Mutations in a minibinder directed at a Chloroflexus WXG100 protein

Target, a WXG100 family type VII secretion target from Chloroflexus: MSGPHDVYWDWGAANDAIGALRRLAGELDSAANCRARATTELLGSWEGPRQQEWIARYATIQAASIRLRERCLQVANAIAQASDRARAEQDRINRMRAEQERLAQQQH

Starting minibinder, 72 residues: SEEEAVELGKELYEKYKDDPEIKKAYKAYQFVLKNDPDSPEIKRTAGIVFLYFLGKKADPKIGQLIVDALLQ

Here is the predicted structure of the unmutated complex.
């Protein structure tokens, strides 16, 4: 006597999570572009013995920022796919309930 | 350092936990933890996102500092 249960999915929280992840991804992209422009300008007028150290630090920060942006987008897309699956399952449950009600009414 | 970033995050959370935008961000963070608990990378990503917006609430430079510390 086990029937399907309503899907427990917090649609508001899912949308908020997707939005926050995508917003950070955009801000990381903006920051990386600003950082790249500043680095290009600095290297064009460079004088100093610490250039190699600064370039290494810059490269590390840029690589990490790019990876975080990609991860944010991957998680947002995974949540969107899970939301789509939850919607499809809820639609299936709703159709099954409507059929049960039709059959019950036919008995009268 | 990562330890200092985490401690700053705790302090900022206590200060801003009643802010509507922080409540929304925290709920989004908890949603990710509940619905994909098996991936340490997803947990870390969600945590970094929450701490970024929490720090940004105080000052955009603090948000970036926290992210930079946690990316090491």
């Amino acid at each position: 006597m086990s029937g399907p249960h309503d899907v427990y999915w917090d649609w508001g929280a899912a949308n908020d999570a997707i939005g926050a992840l995508r917003r950070l991804a955009g801000e990381l992209d903006s920051a990386a572009n600003c950082r790249a422009r500043a680095t290009t300008e600095l290297l064009g007028s460079w004088e100093g013995p610490r250039q190699q150290e600064w370039i290494a630090r810059y490269a590390t920060i840029q690589a990490a920022s790019i990876r975080l942006r990609e991860r944010c987008l991957q998680v947002a897309n995974a949540i969107a796919q899970a939301s789509d699956r939850a919607r499809a399952e809820q639609d299936r449950i709703n159709r099954m309930r409507a059929e049960q009600e039709r059959l019950a009414q036919q008995q009268h | 350092s990562e330890e200092e970033a985490v401690e700053l995050g705790k302090e900022l959370y206590e200060k801003y936990k009643d802010d509507p935008e922080i409540k929304k961000a925290y709920k989004a963070y908890q949603f990710v933890l509940k619905n994909d608990p098996d991936s340490p990378e997803i947990k870390r990503t969600a945590g970094i996102v929450f701490l970024y917006f929490l720090g940004k609430k105080a000052d955009p430079k603090i948000g970036q500092l926290i992210v930079d510390a946690l990316l090491q």

The site was a mostly helical surface of the target, where nonpolar residues such as Ala17, Ala20, Leu24, Leu68 and Val75 lay alongside the charged Asp16, Arg23, Glu27 and Arg71. A target loop contributed Trp9 and Asp10. The binder met this surface mainly through helices 2 and 3.

All structures were computed, and every reported effect reflects a prediction model's assessment of the interface, not a measurement. Each candidate was made from, and compared with, the best binder up to that point, called the parent sequence. All mutations were in the binder.

(1) F31I+I42V altered Phe31 in helix 2, which lay against target Trp9, Asp10, Ala13, Ala14 and Ile79, and Ile42 in helix 3, which touched target Val75. The modelled interface deteriorated, and the binder could not be placed reliably. Both side chains became smaller, so lost nonpolar packing was a plausible cause, although their effects were not separated.

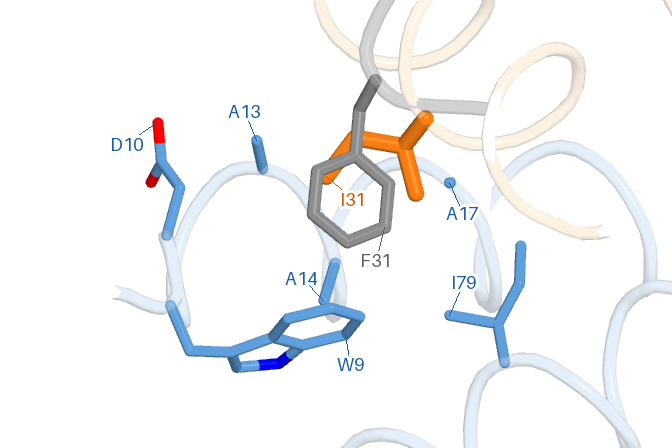
F31I near target Trp9, Ala13 and Ile79, with the old side chain gray, the new one orange and target residues blue. Only one of the repeated predictions is pictured each time, with dashes for its possible hydrogen bonds; a bond that most other predictions lack is treated as absent in the text.

(2) Y52M+K56H changed two helix 3 partners of target Glu27: Tyr52, which hydrogen-bonded to it and also covered target Leu24, and Lys56, which formed a salt bridge with it. The calculation disfavored the pair and left the binding geometry uncertain. Methionine lacks the hydroxyl and histidine is mostly uncharged, so both probably suited the carboxylate less well.

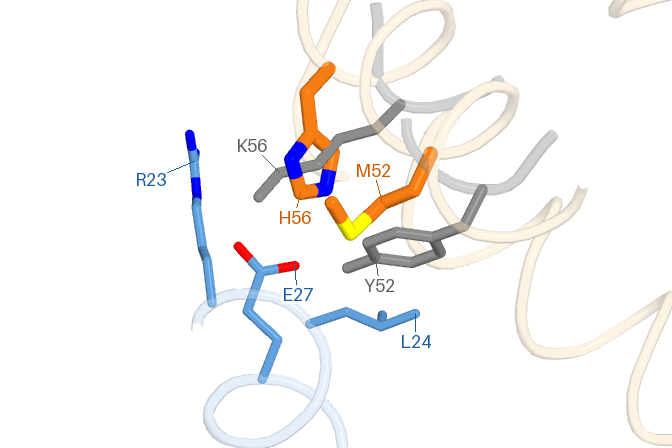
Y52M+K56H beside target Arg23, Leu24 and Glu27.

(3) F31R put arginine in place of the ring lying among target Trp9, Ala13, Ala14 and Ile79. It was disfavored, and no dependable complex emerged. A flexible, charged side chain apparently matched this largely nonpolar patch poorly, despite the nearby target Asp10.

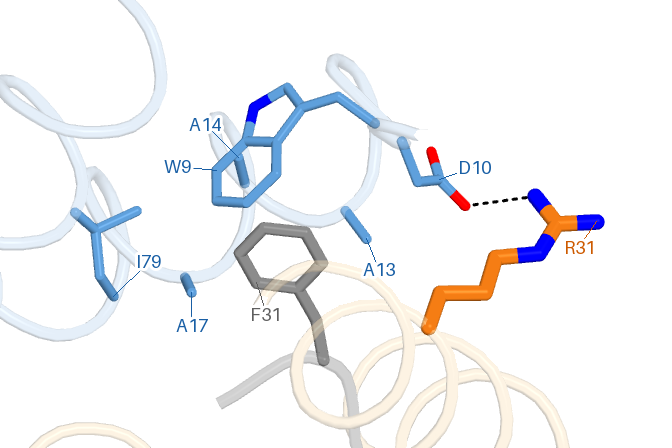
F31R with target Trp9, Asp10, Ala13 and Ile79.

(4) I42P replaced the isoleucine touching target Val75. The modelled interface was essentially unchanged, and the parent sequence was kept. Pro42 maintained that contact, while binder Lys24 gained a salt bridge to target Asp16. Proline may have been tolerated because the position lay early in helix 3, where its missing amide hydrogen matters less.

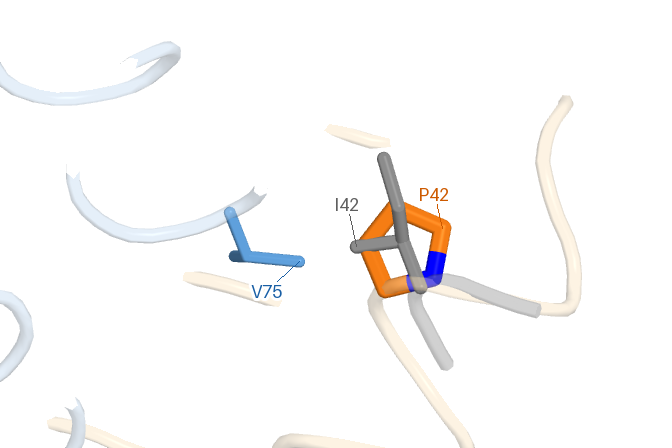
I42P opposite target Val75.

(5) V49T exchanged a methyl group for a hydroxyl at a helix 3 position facing target Ala20 and Leu24. The modelled interface improved, and this candidate became the parent sequence. Thr49 kept both contacts and added target Leu21, and binder Lys24 formed a salt bridge with target Asp16. Threonine's valine-like shape probably preserved the fit, but the contacts revealed no role for the hydroxyl.

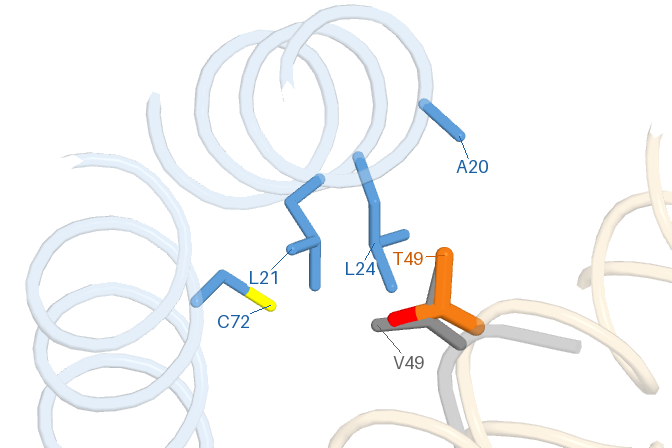
V49T among target Ala20, Leu21, Leu24 and Cys72.

(6) F53P substituted proline for a helix 3 ring resting on target Ala20 and Arg23. The calculation strongly disfavored it and gave no trustworthy placement. Besides removing the ring, a proline this far into the helix probably disrupted backbone hydrogen bonding.

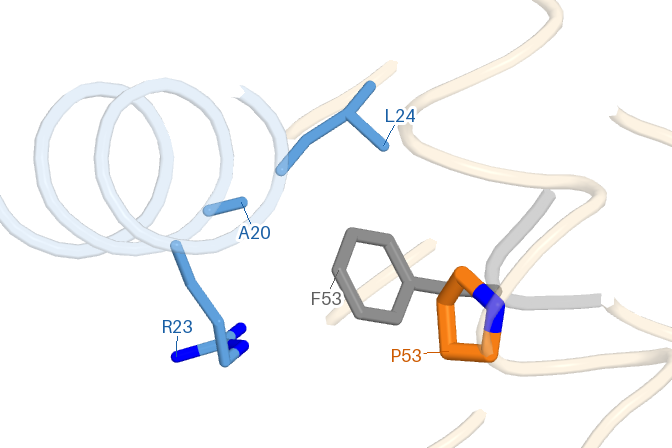
F53P beside target Ala20, Arg23 and Leu24.

(7) F31R+T45W combined arginine at the position facing target Trp9 and Ala13 with tryptophan in place of Thr45, which met target Arg71 and Cys72 from helix 3. The modelled interface deteriorated sharply, with no well-defined arrangement. F31R had already been disfavored alone, and the bulky Trp45 may have added crowding.

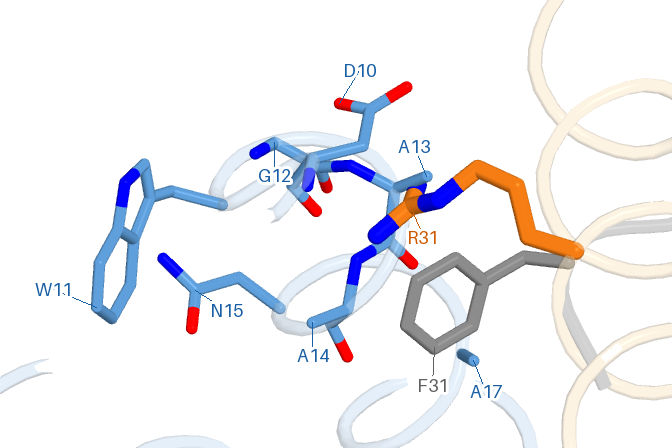
F31R laid onto the pose of the parent sequence, near target Asp10, Ala13 and Ala14.

(8) K24S+F53V shortened Lys24 in helix 2, salt-bridged to target Asp16, and Phe53, which contacted target Ala20 and Arg23. This candidate was disfavored, and its contacts could not be assigned with confidence. Loss of the charge pair, the aromatic surface or both could have been responsible.

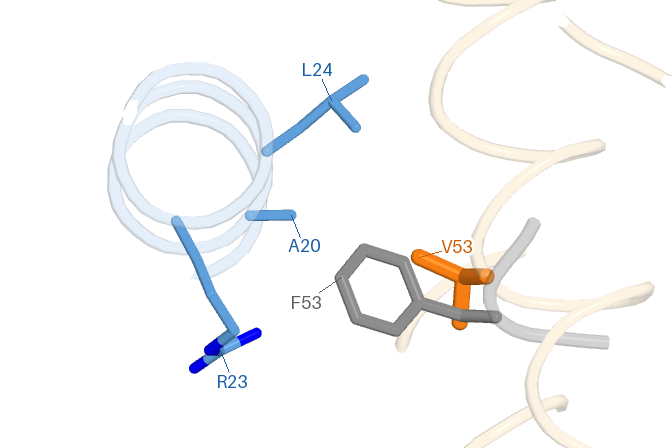
F53V with target Ala20, Arg23 and Leu24.

(9) A28Y+Y52R altered Ala28, which sat in helix 2 against target Asp16 and Ala17, and Tyr52, the partner of target Leu24 and Glu27. A large deterioration followed, leaving the binder's position unresolved. Tyrosine may have been too big for the space alanine occupied, though the mutation at 52 could also have contributed.

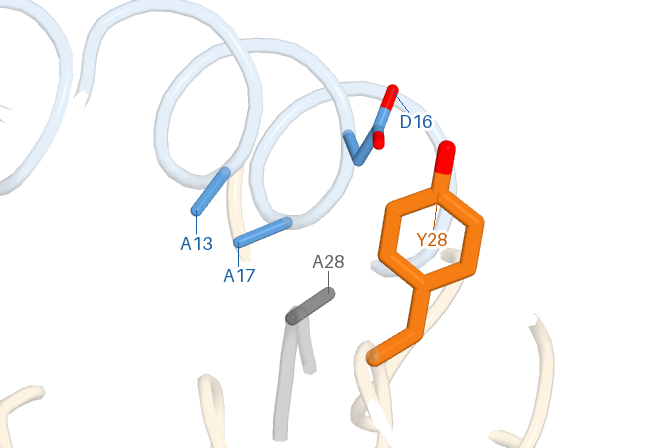
A28Y laid onto the pose of the parent sequence, near target Ala13, Asp16 and Ala17.

(10) T49I+V67F enlarged Thr49, set against target Ala20, Leu21 and Leu24, and Val67 in helix 4, which only grazed target Leu28 and Leu68. The pair was strongly disfavored and yielded no reliable complex. Added bulk at either position may have held the helices off the target.

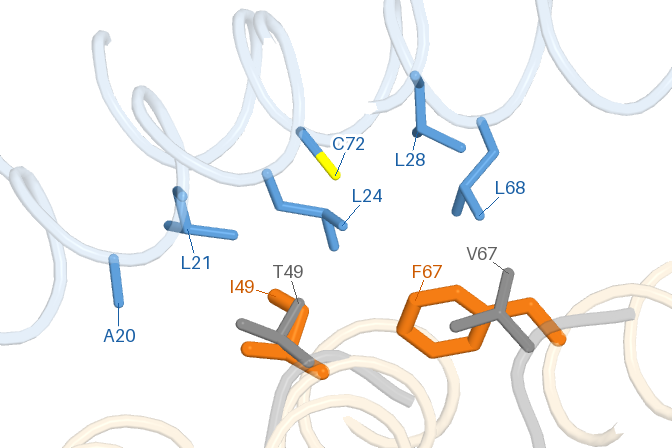
T49I+V67F with target Ala20, Leu24, Leu28 and Leu68.

(11) T49L changed only the threonine facing target Ala20, Leu21 and Leu24. The modelled interface deteriorated markedly, and the placement was again uncertain. Since valine and threonine had both been accommodated, the space probably could not take a longer side chain, even a nonpolar one.

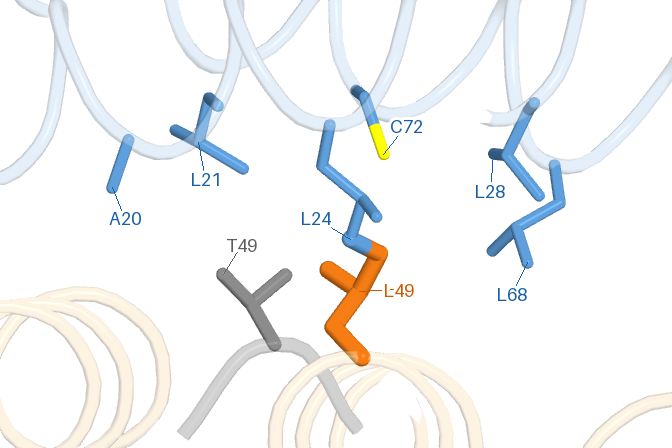
T49L among target Ala20, Leu21, Leu24 and Cys72.

(12) Y26H+D36F changed Tyr26 in helix 2 and Asp36 in the following loop, neither of which touched the target consistently. The calculation strongly favored this candidate, which became the parent sequence. Phe36 lay against target Ile79, whereas His26 made no lasting contact. Binder Asn35 regained contact with target Trp9, binder Lys56 approached the like-charged target Arg23, and binder Lys27 left target Ala13. An extended nonpolar interface at position 36 was the likeliest explanation, but neither mutation was made alone.

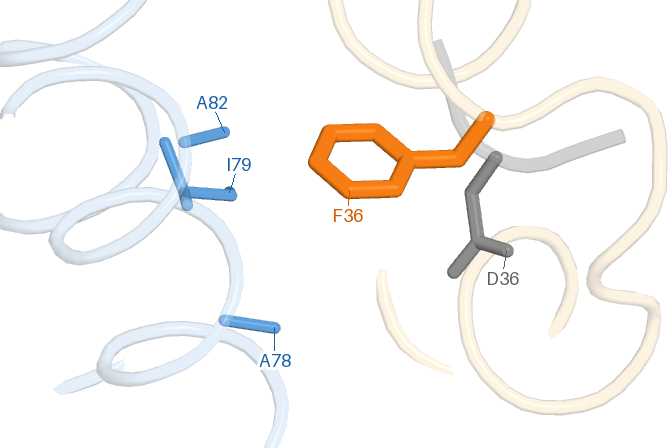
D36F beside target Ala78, Ile79 and Ala82.

(13) F36I replaced the loop ring on target Ile79 with a branched aliphatic side chain. The modelled interface deteriorated. Ile36 still reached Ile79, but binder Ile42 and Phe53 lost contact with target Val75 and Leu24, respectively, and binder Tyr52 lost its hydrogen bond to target Glu27. The ring's size or flatness therefore seemed to matter beyond its hydrophobicity.

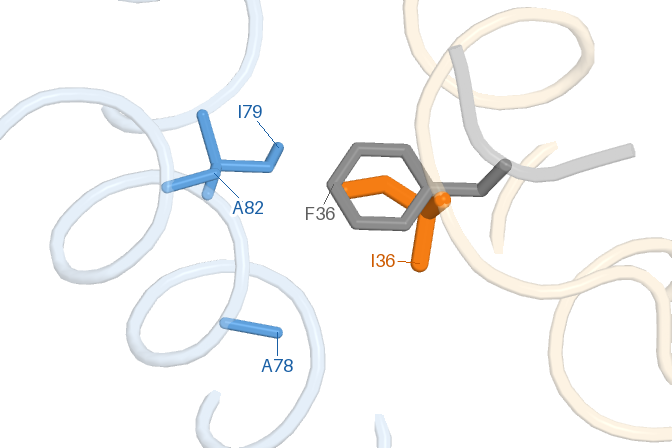
F36I beside target Ala78, Ile79 and Ala82.

(14) Y52R alone replaced the tyrosine that covered target Leu24 and hydrogen-bonded to target Glu27. It was disfavored. Arg52 still touched Leu24 and formed a salt bridge with Glu27, and binder Phe36 reached target Ala78, but binder Phe53 lost its contacts with target Ala20, Arg23 and Leu24. The new charge pair apparently did not make up for that packing.

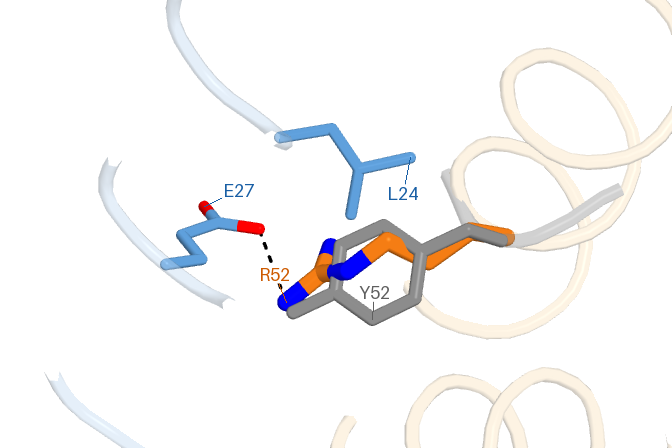
Y52R opposite target Leu24 and Glu27.

(15) L70F altered a helix 4 leucine that had no persistent contact with the target. The modelled interface improved, and the mutation entered the parent sequence. Phe70 made no regular contact either, while binder Tyr52 lost its hydrogen bond to target Glu27 and binder Phe53 withdrew from target Leu24. The contacts did not explain the gain; altered packing within the binder was one possibility.

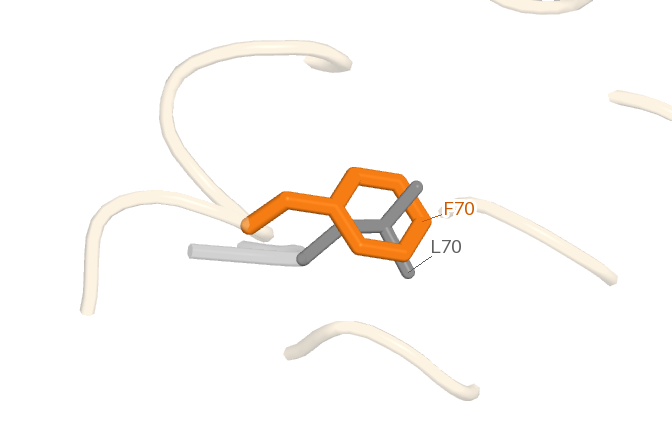
L70F, with no target residue close enough to be drawn.

(16) V67I lengthened the helix 4 valine that lightly brushed target Leu24, Leu28 and Leu68. The calculation showed no clear preference, so valine was retained. Ile67 settled against target Leu24, as did binder Phe53, and binder Tyr52 recovered its hydrogen bond to target Glu27. These additions seemingly counted for little.

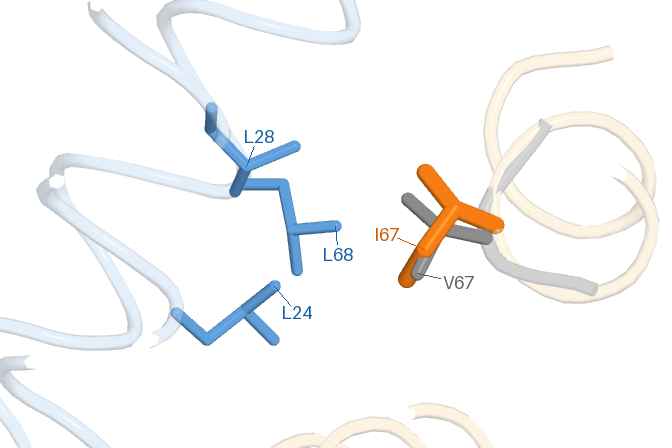
V67I near target Leu24, Leu28 and Leu68.

(17) K24D reversed the charge of the helix 2 lysine paired with target Asp16. The modelled interface fared about the same, and the mutation was not carried forward. Asp24 lay close to the like-charged target Asp16, suggesting that the lost salt bridge had contributed little, perhaps because it was exposed to solvent.

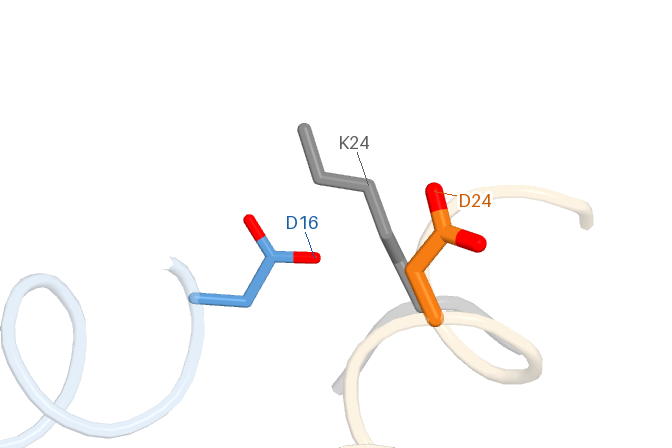
K24D opposite target Asp16.

The best design was candidate 15, carrying Y26H+D36F+V49T+L70F, which the calculation strongly favored over the start and modelled with a confident interface.

Its sequence: SEEEAVELGKELYEKYKDDPEIKKAHKAYQFVLKNFPDSPEIKRTAGITFLYFLGKKADPKIGQLIVDAFLQ

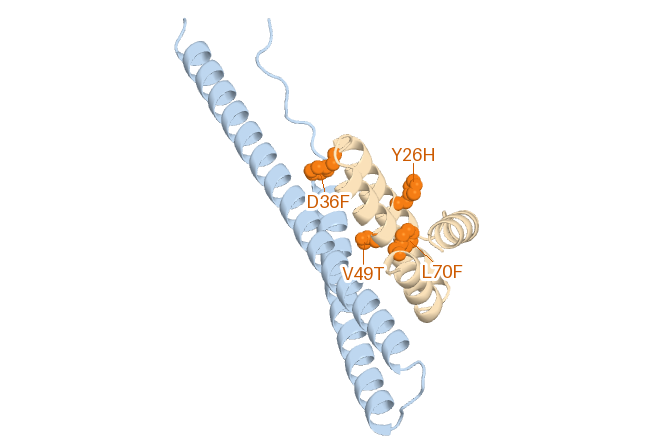
The final complex, with the target pale blue, the binder pale orange and side chains that differ from the start as orange spheres.

Overall, the predictions favored a binder with small residues at the closest approach and aromatic rings around them. Position 49, against target Ala20, Leu21 and Leu24, did best with threonine. Binder Ala28 and Thr45 may also need to stay small, although they were enlarged only in paired mutations. Among the residues tried, the preferred ones were Phe31 by target Trp9 and Ala13, Phe36 on target Ala78 and Ile79, Tyr52 over target Leu24 and Glu27, and Phe53 on target Ala20 and Arg23. Phe70 was favored without direct contact.

Binder Lys27, Glu41 and Lys56 paired with target Asp10, Arg71 and Glu27, respectively, but none was tested alone, and binder positions 24, 42 and 67 each tolerated a substitution. The predictions argued against arginine in place of the rings at 31 and 52, extra bulk at 49, and proline well inside helix 3.